The target is ribosome-binding factor A from Actinomycetota, possibly just one domain of it.

Target sequence: MADSPTVEHFSQSNPAGPGQGDVAALLRRVADSLDELGDVQVQDVVFGSAVTAGEDDLHVTVYFHREPRRR

Starting antibody Fv, numbered sequentially along each chain: VH: EVQLVESGGGLIQPGGSLRLSCVVSGFTDDGPPMSWIRQAPGKGLEWVSVIAKDDRTLYADSVKGRFTISRDSSQNTLYLQMNSLRAEDTAVYYCARGFFRFEAWGQGTLVTVSS VL: DIQMTQSPSPLSASVGDRVTITCQASQDIGFELNWYQQKPGKAPKLLIHDATLLHAGVPSRFSGSGSGTDFTFTISSLQPEDIATYYCQQSQTLSNTFGGGTKVEIK

This is the structural model for those sequences.
Amino acid sequence: MADSPTVEHFSQSNPAGPGQGDVAALLRRVADSLDELGDVQVQDVVFGSAVTAGEDDLHVTVYFHREPRRR
Amino acid sequence: EVQLVESGGGLIQPGGSLRLSCVVSGFTDDGPPMSWIRQAPGKGLEWVSVIAKDDRTLYADSVKGRFTISRDSSQNTLYLQMNSLRAEDTAVYYCARGFFRFEAWGQGTLVTVSS
Amino acid sequence: DIQMTQSPSPLSASVGDRVTITCQASQDIGFELNWYQQKPGKAPKLLIHDATLLHAGVPSRFSGSGSGTDFTFTISSLQPEDIATYYCQQSQTLSNTFGGGTKVEIK
């Protein structure tokens, strides 16, 4: 078992208001953010849903590490 | 090294058209998301447009219907076609790598829209 | 639309001072907040992303904190080369993305 590289993350949700509960929009934004990061190795994508102050609060957290571009 | 070089700015009358170019080099991946961001003289930054990795295009409301972002991946060049220009479009136009986070920027090209 | 409000603007300080700039979003944006430095006549540079994370190569005297609607950018000890305008930028949406900027000047 090799030690894991340093794991980084980001977490995204939709803005409050209209469309806050739009799962498809959130997933598309996460995909655009992954494309923006470039050469990363995704380890986990975690979807969470909670009720905060009577509103659905959808979150996606992506755990990743950077991989060398040597191939 | 990553380099972005804008060109095509200049002086134009209202209602005119201008095409900006941004030549990119040094990126390790093909077709990253690319944005145009502008700054009016003495003012703050305003996002203008993005072309996503899958070539979807998005525009700020202030430029929709007048501006078109595009690119030629074979030449590593990003374009901004600006039509129906207005005085409020006067700004330095930067190209930048990114969709939501802008890690690399060009030095900008000045567009002046004046009678 | 999400409005970003920065304060103070402008800001005067002495070399060695701790400088604090705040940014307030009109709604909860989680940690989706970036900070940029723009020196006169130059393009902006990314300093802080995801509210608190230092971008590669950025000196450790720069830091960010906050989440939700209230964010703080700090220079622990102002250096002469830190004279610039600093912008916050929310990354939840593309409209009204940047704050109005905070110009930092030496007294």

Nothing here has been tested at the bench: all structures and all effects on binding are a model's predictions.

## Edits across both chains

Does a variant with H:R97Y, H:F99W and L:E32Y hold the target more tightly? Seemingly not; its predicted grip is far looser. (H: and L: mark the antibody's heavy and light chains; unprefixed residues are the target's.)

In the starting design, H:R97 and H:F99 of CDR-H3 hydrogen-bond to the helix residue E36, while L:E32 of CDR-L1 forms a salt bridge with R29. The edits remove charges and add bulk, and the model cannot place the variant reliably. No single edit can be blamed, and the starting design remains the current lead.

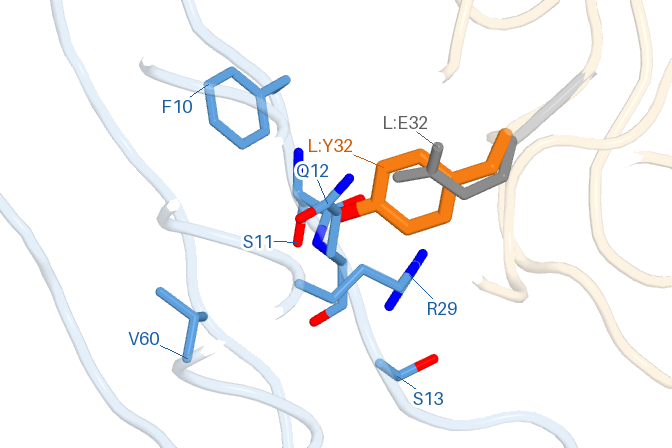
L:E32Y overlaid on the starting pose near Q12 and R29, with the old side chain gray, the new one orange and target residues blue. The close-ups each come from a single predicted structure, whose polar contacts are dashed; the text counts only contacts that most of the models share.

## Asparagine in CDR-H2

Does H:R56N make the binder less sticky? Yes, far less, the model predicts. H:R56 forms a salt bridge with D32 on the helix. Asparagine is shorter and neutral, so it cannot supply that charge pairing, which probably explains why no dependable pose emerges.

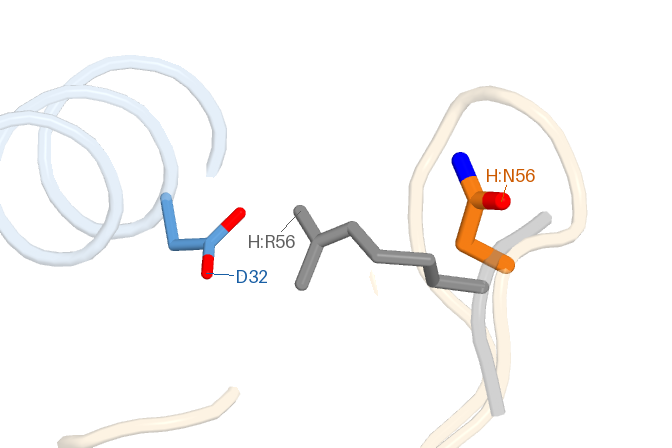
H:R56N overlaid on the starting pose beside D32.

## A hydroxyl in CDR-H3

True or false: H:F99Y boosts affinity? True, predicted affinity goes up, and this variant becomes the current lead.

Like phenylalanine, tyrosine rests against D32 and E36 and bonds to E36 through its backbone. The changes lie elsewhere: H:F100 now also lies against D32 and S33, and L:D50 bonds to the S11 backbone, while L:Q27 leaves A16 and L:Q92 loses its bond to the S13 backbone. A more polar ring may suit this acidic surface, though the hydroxyl shows no bond of its own.

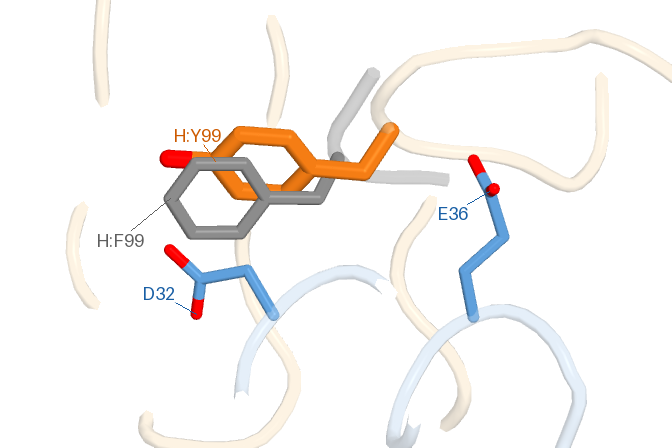
H:F99Y beside D32 and E36.

## Trading polar and nonpolar side chains

How does a variant with H:D29I, H:F100Q and L:Q92F compare with the current lead? It probably underperforms by a wide margin.

H:Q100 keeps the backbone bond to E36 and adds a hydrogen bond to R29, but gives up the ring's contact with R29, D32 and S33. L:F92 still lies along the S13–P15 loop, without the glutamine's hydrogen bonds to S13 and R29. H:I29 loses the aspartate's faint contacts. Any of these losses could contribute.

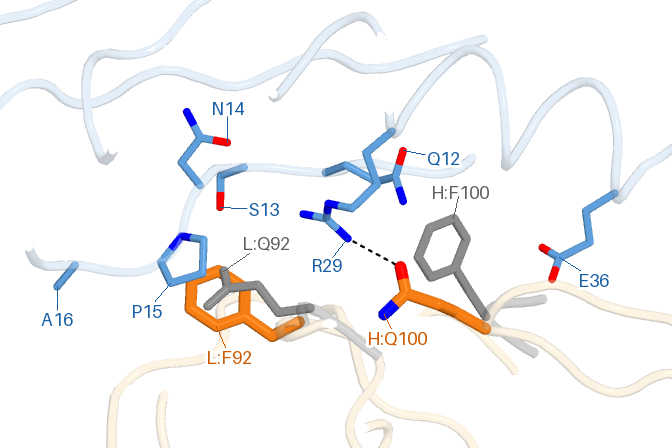
H:F100Q and L:Q92F with S13, N14, P15, R29 and E36.

## Larger rings and fewer charges

Do H:R56Y, H:F100W and H:E103Q together tighten the hold? Seemingly not; the predicted grip loosens sharply, and the pose is uncertain. The edits remove the charges that pair H:R56 with D32 and H:E103 with R66, and put a larger ring against the helix. Losing H:R56 has already proved costly alone, so this says little about the other edits.

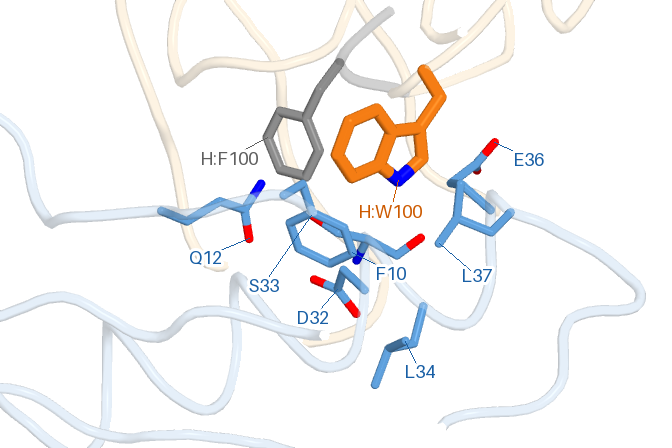
H:F100W among F10, Q12, D32, S33, E36 and L37.

## Arginine in CDR-H1

Is the binder less sticky with H:P32R? No, it is predicted to be about equally sticky, so the edit is not kept.

The proline has no lasting target contact, whereas arginine reaches L37 and G38 at the helix's end and bonds to the L37 backbone. H:Y99 also gains a bond to D32. However, H:D30 now sits near the similarly negative D39, which may offset the gains.

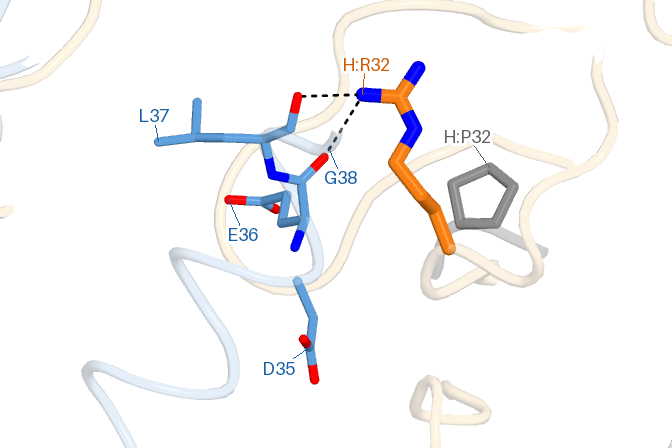
H:P32R near D35, E36, L37 and G38.

## The neighboring proline

True or false: H:P33T raises affinity? False; predicted affinity drops steeply, with no trustworthy pose. Unlike its neighbor, H:P33 presses directly against the helix, at D35 and E36. Proline offers a compact surface and restrains the backbone, and threonine may lose both the fit and the loop shape.

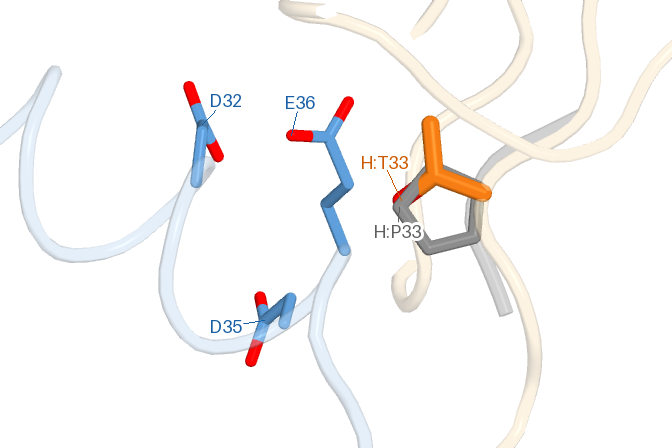
H:P33T overlaid on the current lead's pose near D32, D35 and E36.

## A shorter acid and its companions

How do H:T28Y, H:F100N and L:E32D fare against the current lead? The model ranks them far behind and leaves the pose unresolved.

L:E32 bridges to R29, touches Q12 and hydrogen-bonds to S13. Aspartate keeps the charge but may lack the reach. Asparagine also removes the H:F100 ring from the helix, while H:T28 only grazes D39. Their effects cannot be separated.

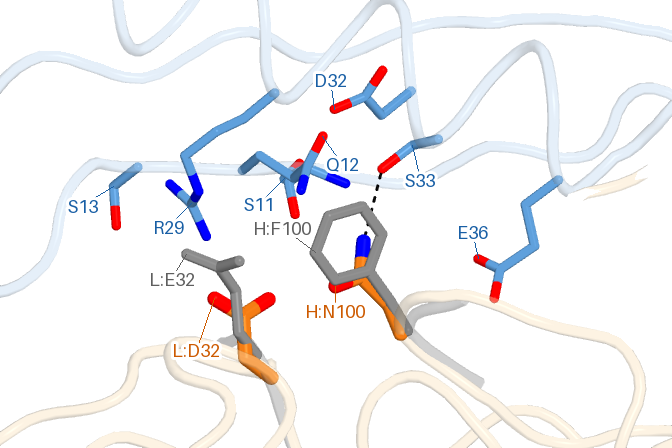
H:F100N and L:E32D with Q12, S13, R29, D32, S33 and E36.

## Histidine in CDR-H3

Does H:F100H grip more tightly? Seemingly not; the predicted grip stays similar, and the current lead keeps its phenylalanine.

Histidine preserves the backbone bond to E36 but loses the close fit against R29, D32 and S33. Elsewhere, L:Q92 regains its bond to the S13 backbone and L:S91 loses one to R29. The phenyl ring's contacts thus appear dispensable, at least when a smaller ring takes its place.

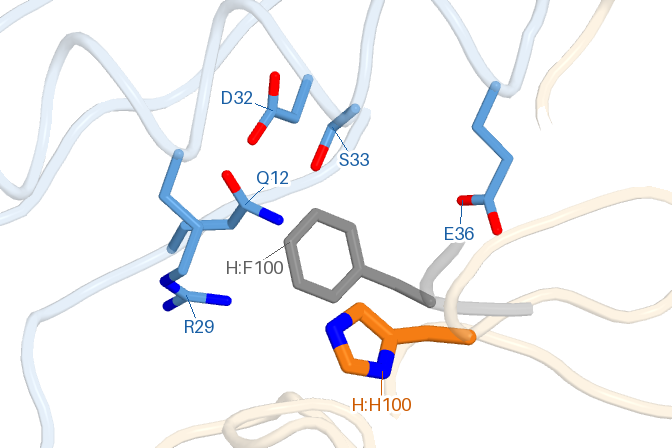
H:F100H near Q12, R29, D32, S33 and E36.

## Lysine and CDR-L1 edits

Do H:R97K, L:D28V and L:E32Y make the binder less sticky? Yes, much less in the prediction, which settles on no clear pose. Lysine keeps the charge of H:R97 but may not reproduce its bond to the E36 backbone. L:D28 has no regular target contact. Tyrosine again removes the acid facing R29, a plausible cause that this variant cannot isolate.

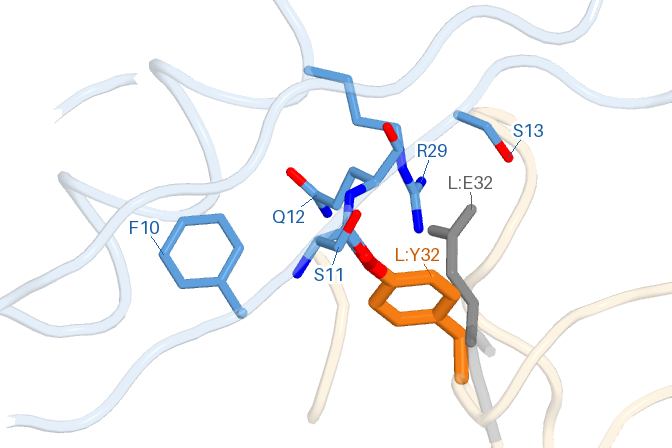
L:E32Y with F10, S11, Q12, S13 and R29.

## Serine in CDR-H3, bulk elsewhere

True or false: H:G26L, H:Y99S and L:L53Y improve affinity? False; computed affinity falls heavily, and the binder's placement is unclear. Serine is too small to cover D32 and E36 as H:Y99 does. Tyrosine adds bulk where L:L53 meets H9, and replacing H:G26, which has no stable target contact, could strain CDR-H1. These remain untested explanations.

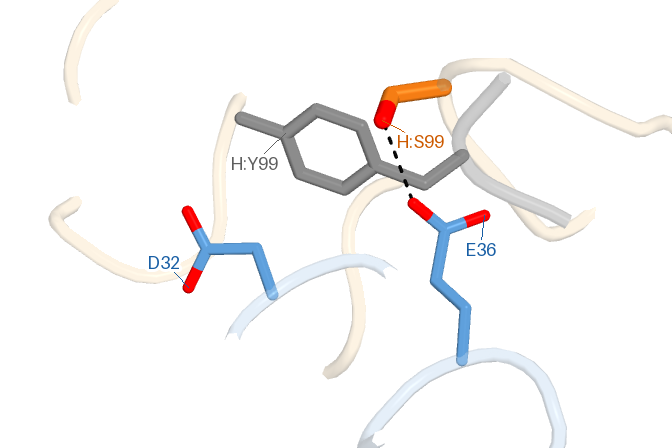
H:Y99S beside D32 and E36.

## Asparagines in CDR-H3

How does a variant with H:Y99N, H:R101N and L:E32Y measure up? It probably falls far short of the current lead, and has no convincing pose.

H:Y99 and H:R101 both bond to E36 through their backbones. Replacing H:R101 removes a positive charge uncomfortably near R66, but any relief is presumably outweighed by other changes, including the loss of the H:Y99 ring and the L:E32 salt bridge.

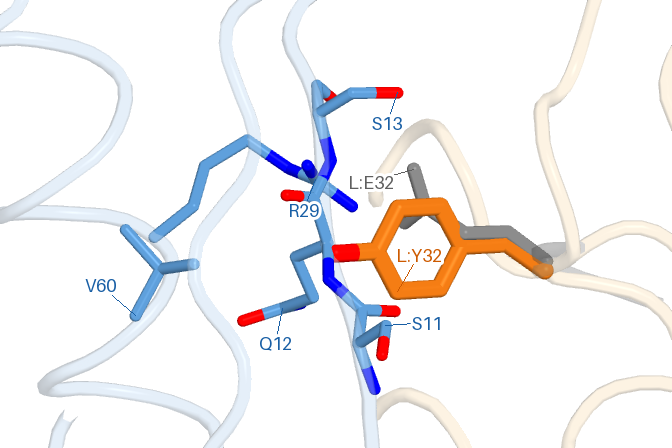
L:E32Y overlaid on the current lead's pose near S11, Q12, S13 and R29.

## Glycine in CDR-H1

Does H:T28G strengthen the hold? Seemingly not; the modelled grip is much the same. Threonine only brushes D39, and glycine makes no persistent contact, so this side chain appears to contribute little. The edit is not carried forward.

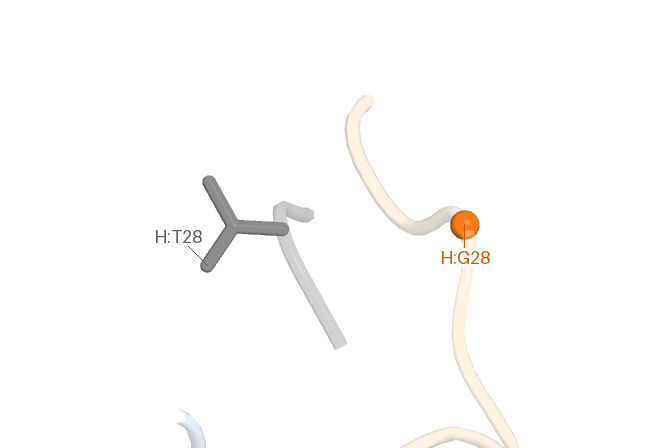
H:T28G, with the current lead overlaid on the variant's pose and no target residue close enough to draw.

## Leucine in CDR-H2

Is the binder less sticky with H:R56L? Yes, it is predicted to be far less sticky, with no reliable pose. Leucine offers the charged D32 only a nonpolar surface. Since polar asparagine also fares badly, arginine's charge and reach are probably what count.

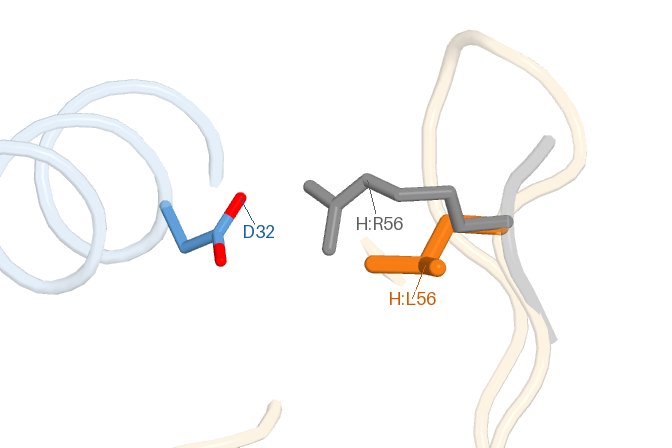
H:R56L overlaid on the current lead's pose beside D32.

## Edits facing the helix

True or false: H:P33R, H:R56K and H:F100T boost affinity? False; expected affinity plunges, and the model cannot position the binder with confidence. Lysine could in principle still pair with D32, but the variant also loses the proline against D35 and E36 and the ring against R29, D32 and S33. Whether lysine alone would serve remains open.

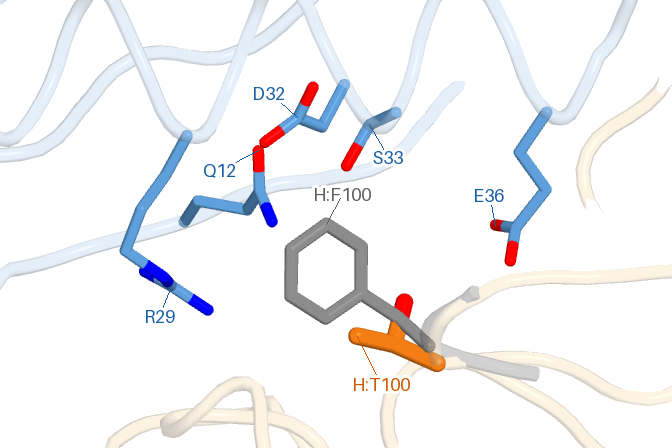
H:F100T overlaid on the current lead's pose near R29, D32, S33 and E36.

## CDR-H1 rings and a CDR-L2 amide

How do H:D29F, H:G31Y and L:L53Q compare with the current lead? They probably outperform it, and all three are carried forward.

Leucine merely rests against H9, on a target strand. Glutamine keeps that contact and hydrogen-bonds to both the side chain and backbone of H9. L:H49 gains a bond to E8, and H:R101 is no longer close to R66, instead bonding to S33 and forming a salt bridge with E36. The L:D50 bond to S11 and the L:S91 bond to R29 disappear.

Neither new ring touches the target consistently. L:L53Q has the clearest chemical rationale, but no variant tests it alone.

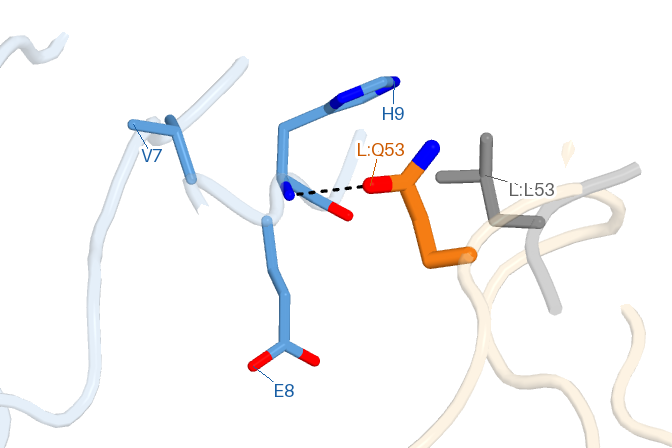
L:L53Q beside V7, E8 and H9.

## Methionine in CDR-L1

Does L:E32M hold on more tightly? Seemingly not; the predicted grip is far weaker.

Methionine lies against F10 and S11, giving up the glutamate's salt bridge with R29 and its contacts with Q12 and S13. The pose shifts: H:F100 slips off R29 and D32, H:R101 loses S33, and like charges approach, H:D54 near D32 and H:R56 near R28. This isolated edit suggests that the glutamate helps align the whole interface, consistent with the poor showing of variants carrying tyrosine or aspartate here.

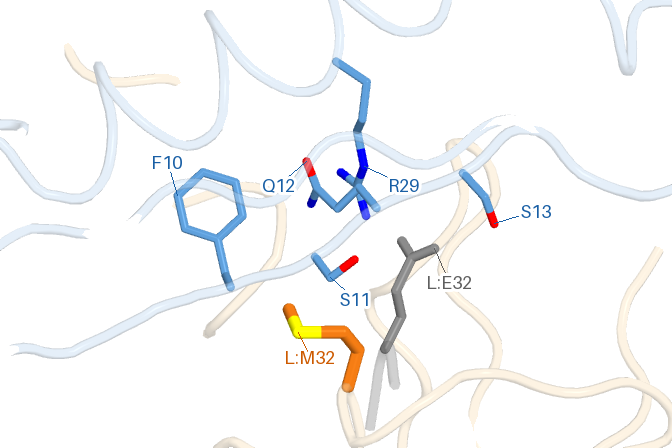
L:E32M with F10, S11, Q12, S13 and R29.

## Serine in CDR-H1

Does H:D30S leave the binder less sticky? No, about equally sticky by the model's estimate. Aspartate only skims G38 and serine makes no lasting contact, so little seems to be at stake. The current lead stays.

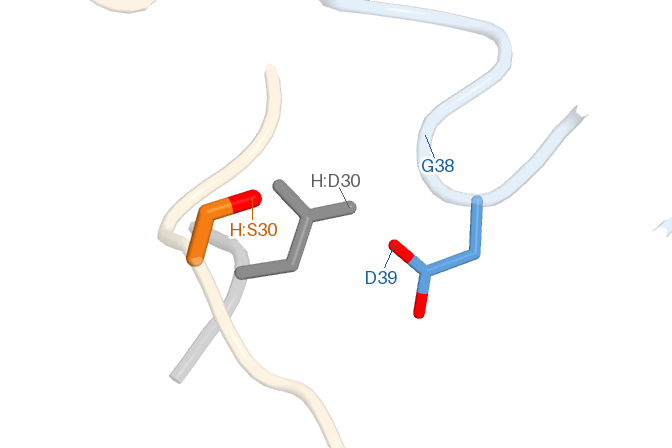
H:D30S near G38 and D39.

## What this target wants

The best design carries H:D29F, H:G31Y, H:F99Y and L:L53Q. It is predicted to bind far better than the starting design, though its modelled interface is only moderately certain.

Final sequence: VH: EVQLVESGGGLIQPGGSLRLSCVVSGFTFDYPPMSWIRQAPGKGLEWVSVIAKDDRTLYADSVKGRFTISRDSSQNTLYLQMNSLRAEDTAVYYCARGYFRFEAWGQGTLVTVSS VL: DIQMTQSPSPLSASVGDRVTITCQASQDIGFELNWYQQKPGKAPKLLIHDATQLHAGVPSRFSGSGSGTDFTFTISSLQPEDIATYYCQQSQTLSNTFGGGTKVEIK

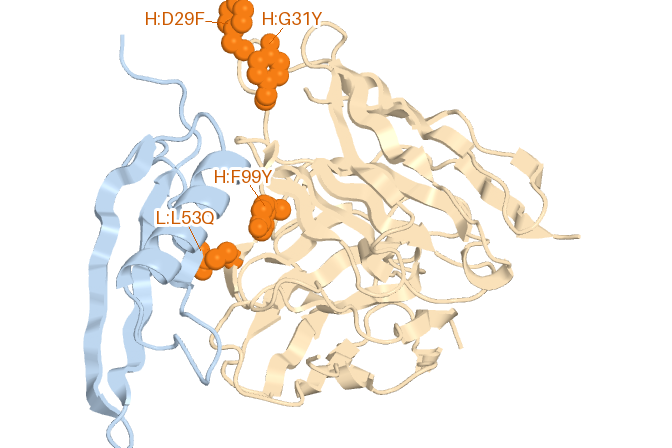
The final complex, with the target pale blue, the binder pale orange and side chains that differ from the start as orange spheres.

The predictions favor long, oppositely charged partners for the helix: arginine at H:56 for D32 and glutamate at L:32 for R29. E36 is a hub, bonded by H:R97 and the backbone of H:99 through H:101, and paired with the H:R101 side chain. Against the helix, they favor proline at H:33, tyrosine over phenylalanine at H:99, and phenylalanine or histidine at H:100.

Along the target's strand and loop, the favored design uses polar partners: L:Q53 for H9, L:H49 for E8 and L:Q92 for S13, although their individual contributions are untested.

The changes to avoid, according to the predictions, are neutralizing H:R56 or L:E32 and disturbing H:P33. Peripheral CDR-H1 positions H:28, H:30 and H:32 tolerate the single edits tried, but offer no predicted gain, even when a new side chain reaches the target.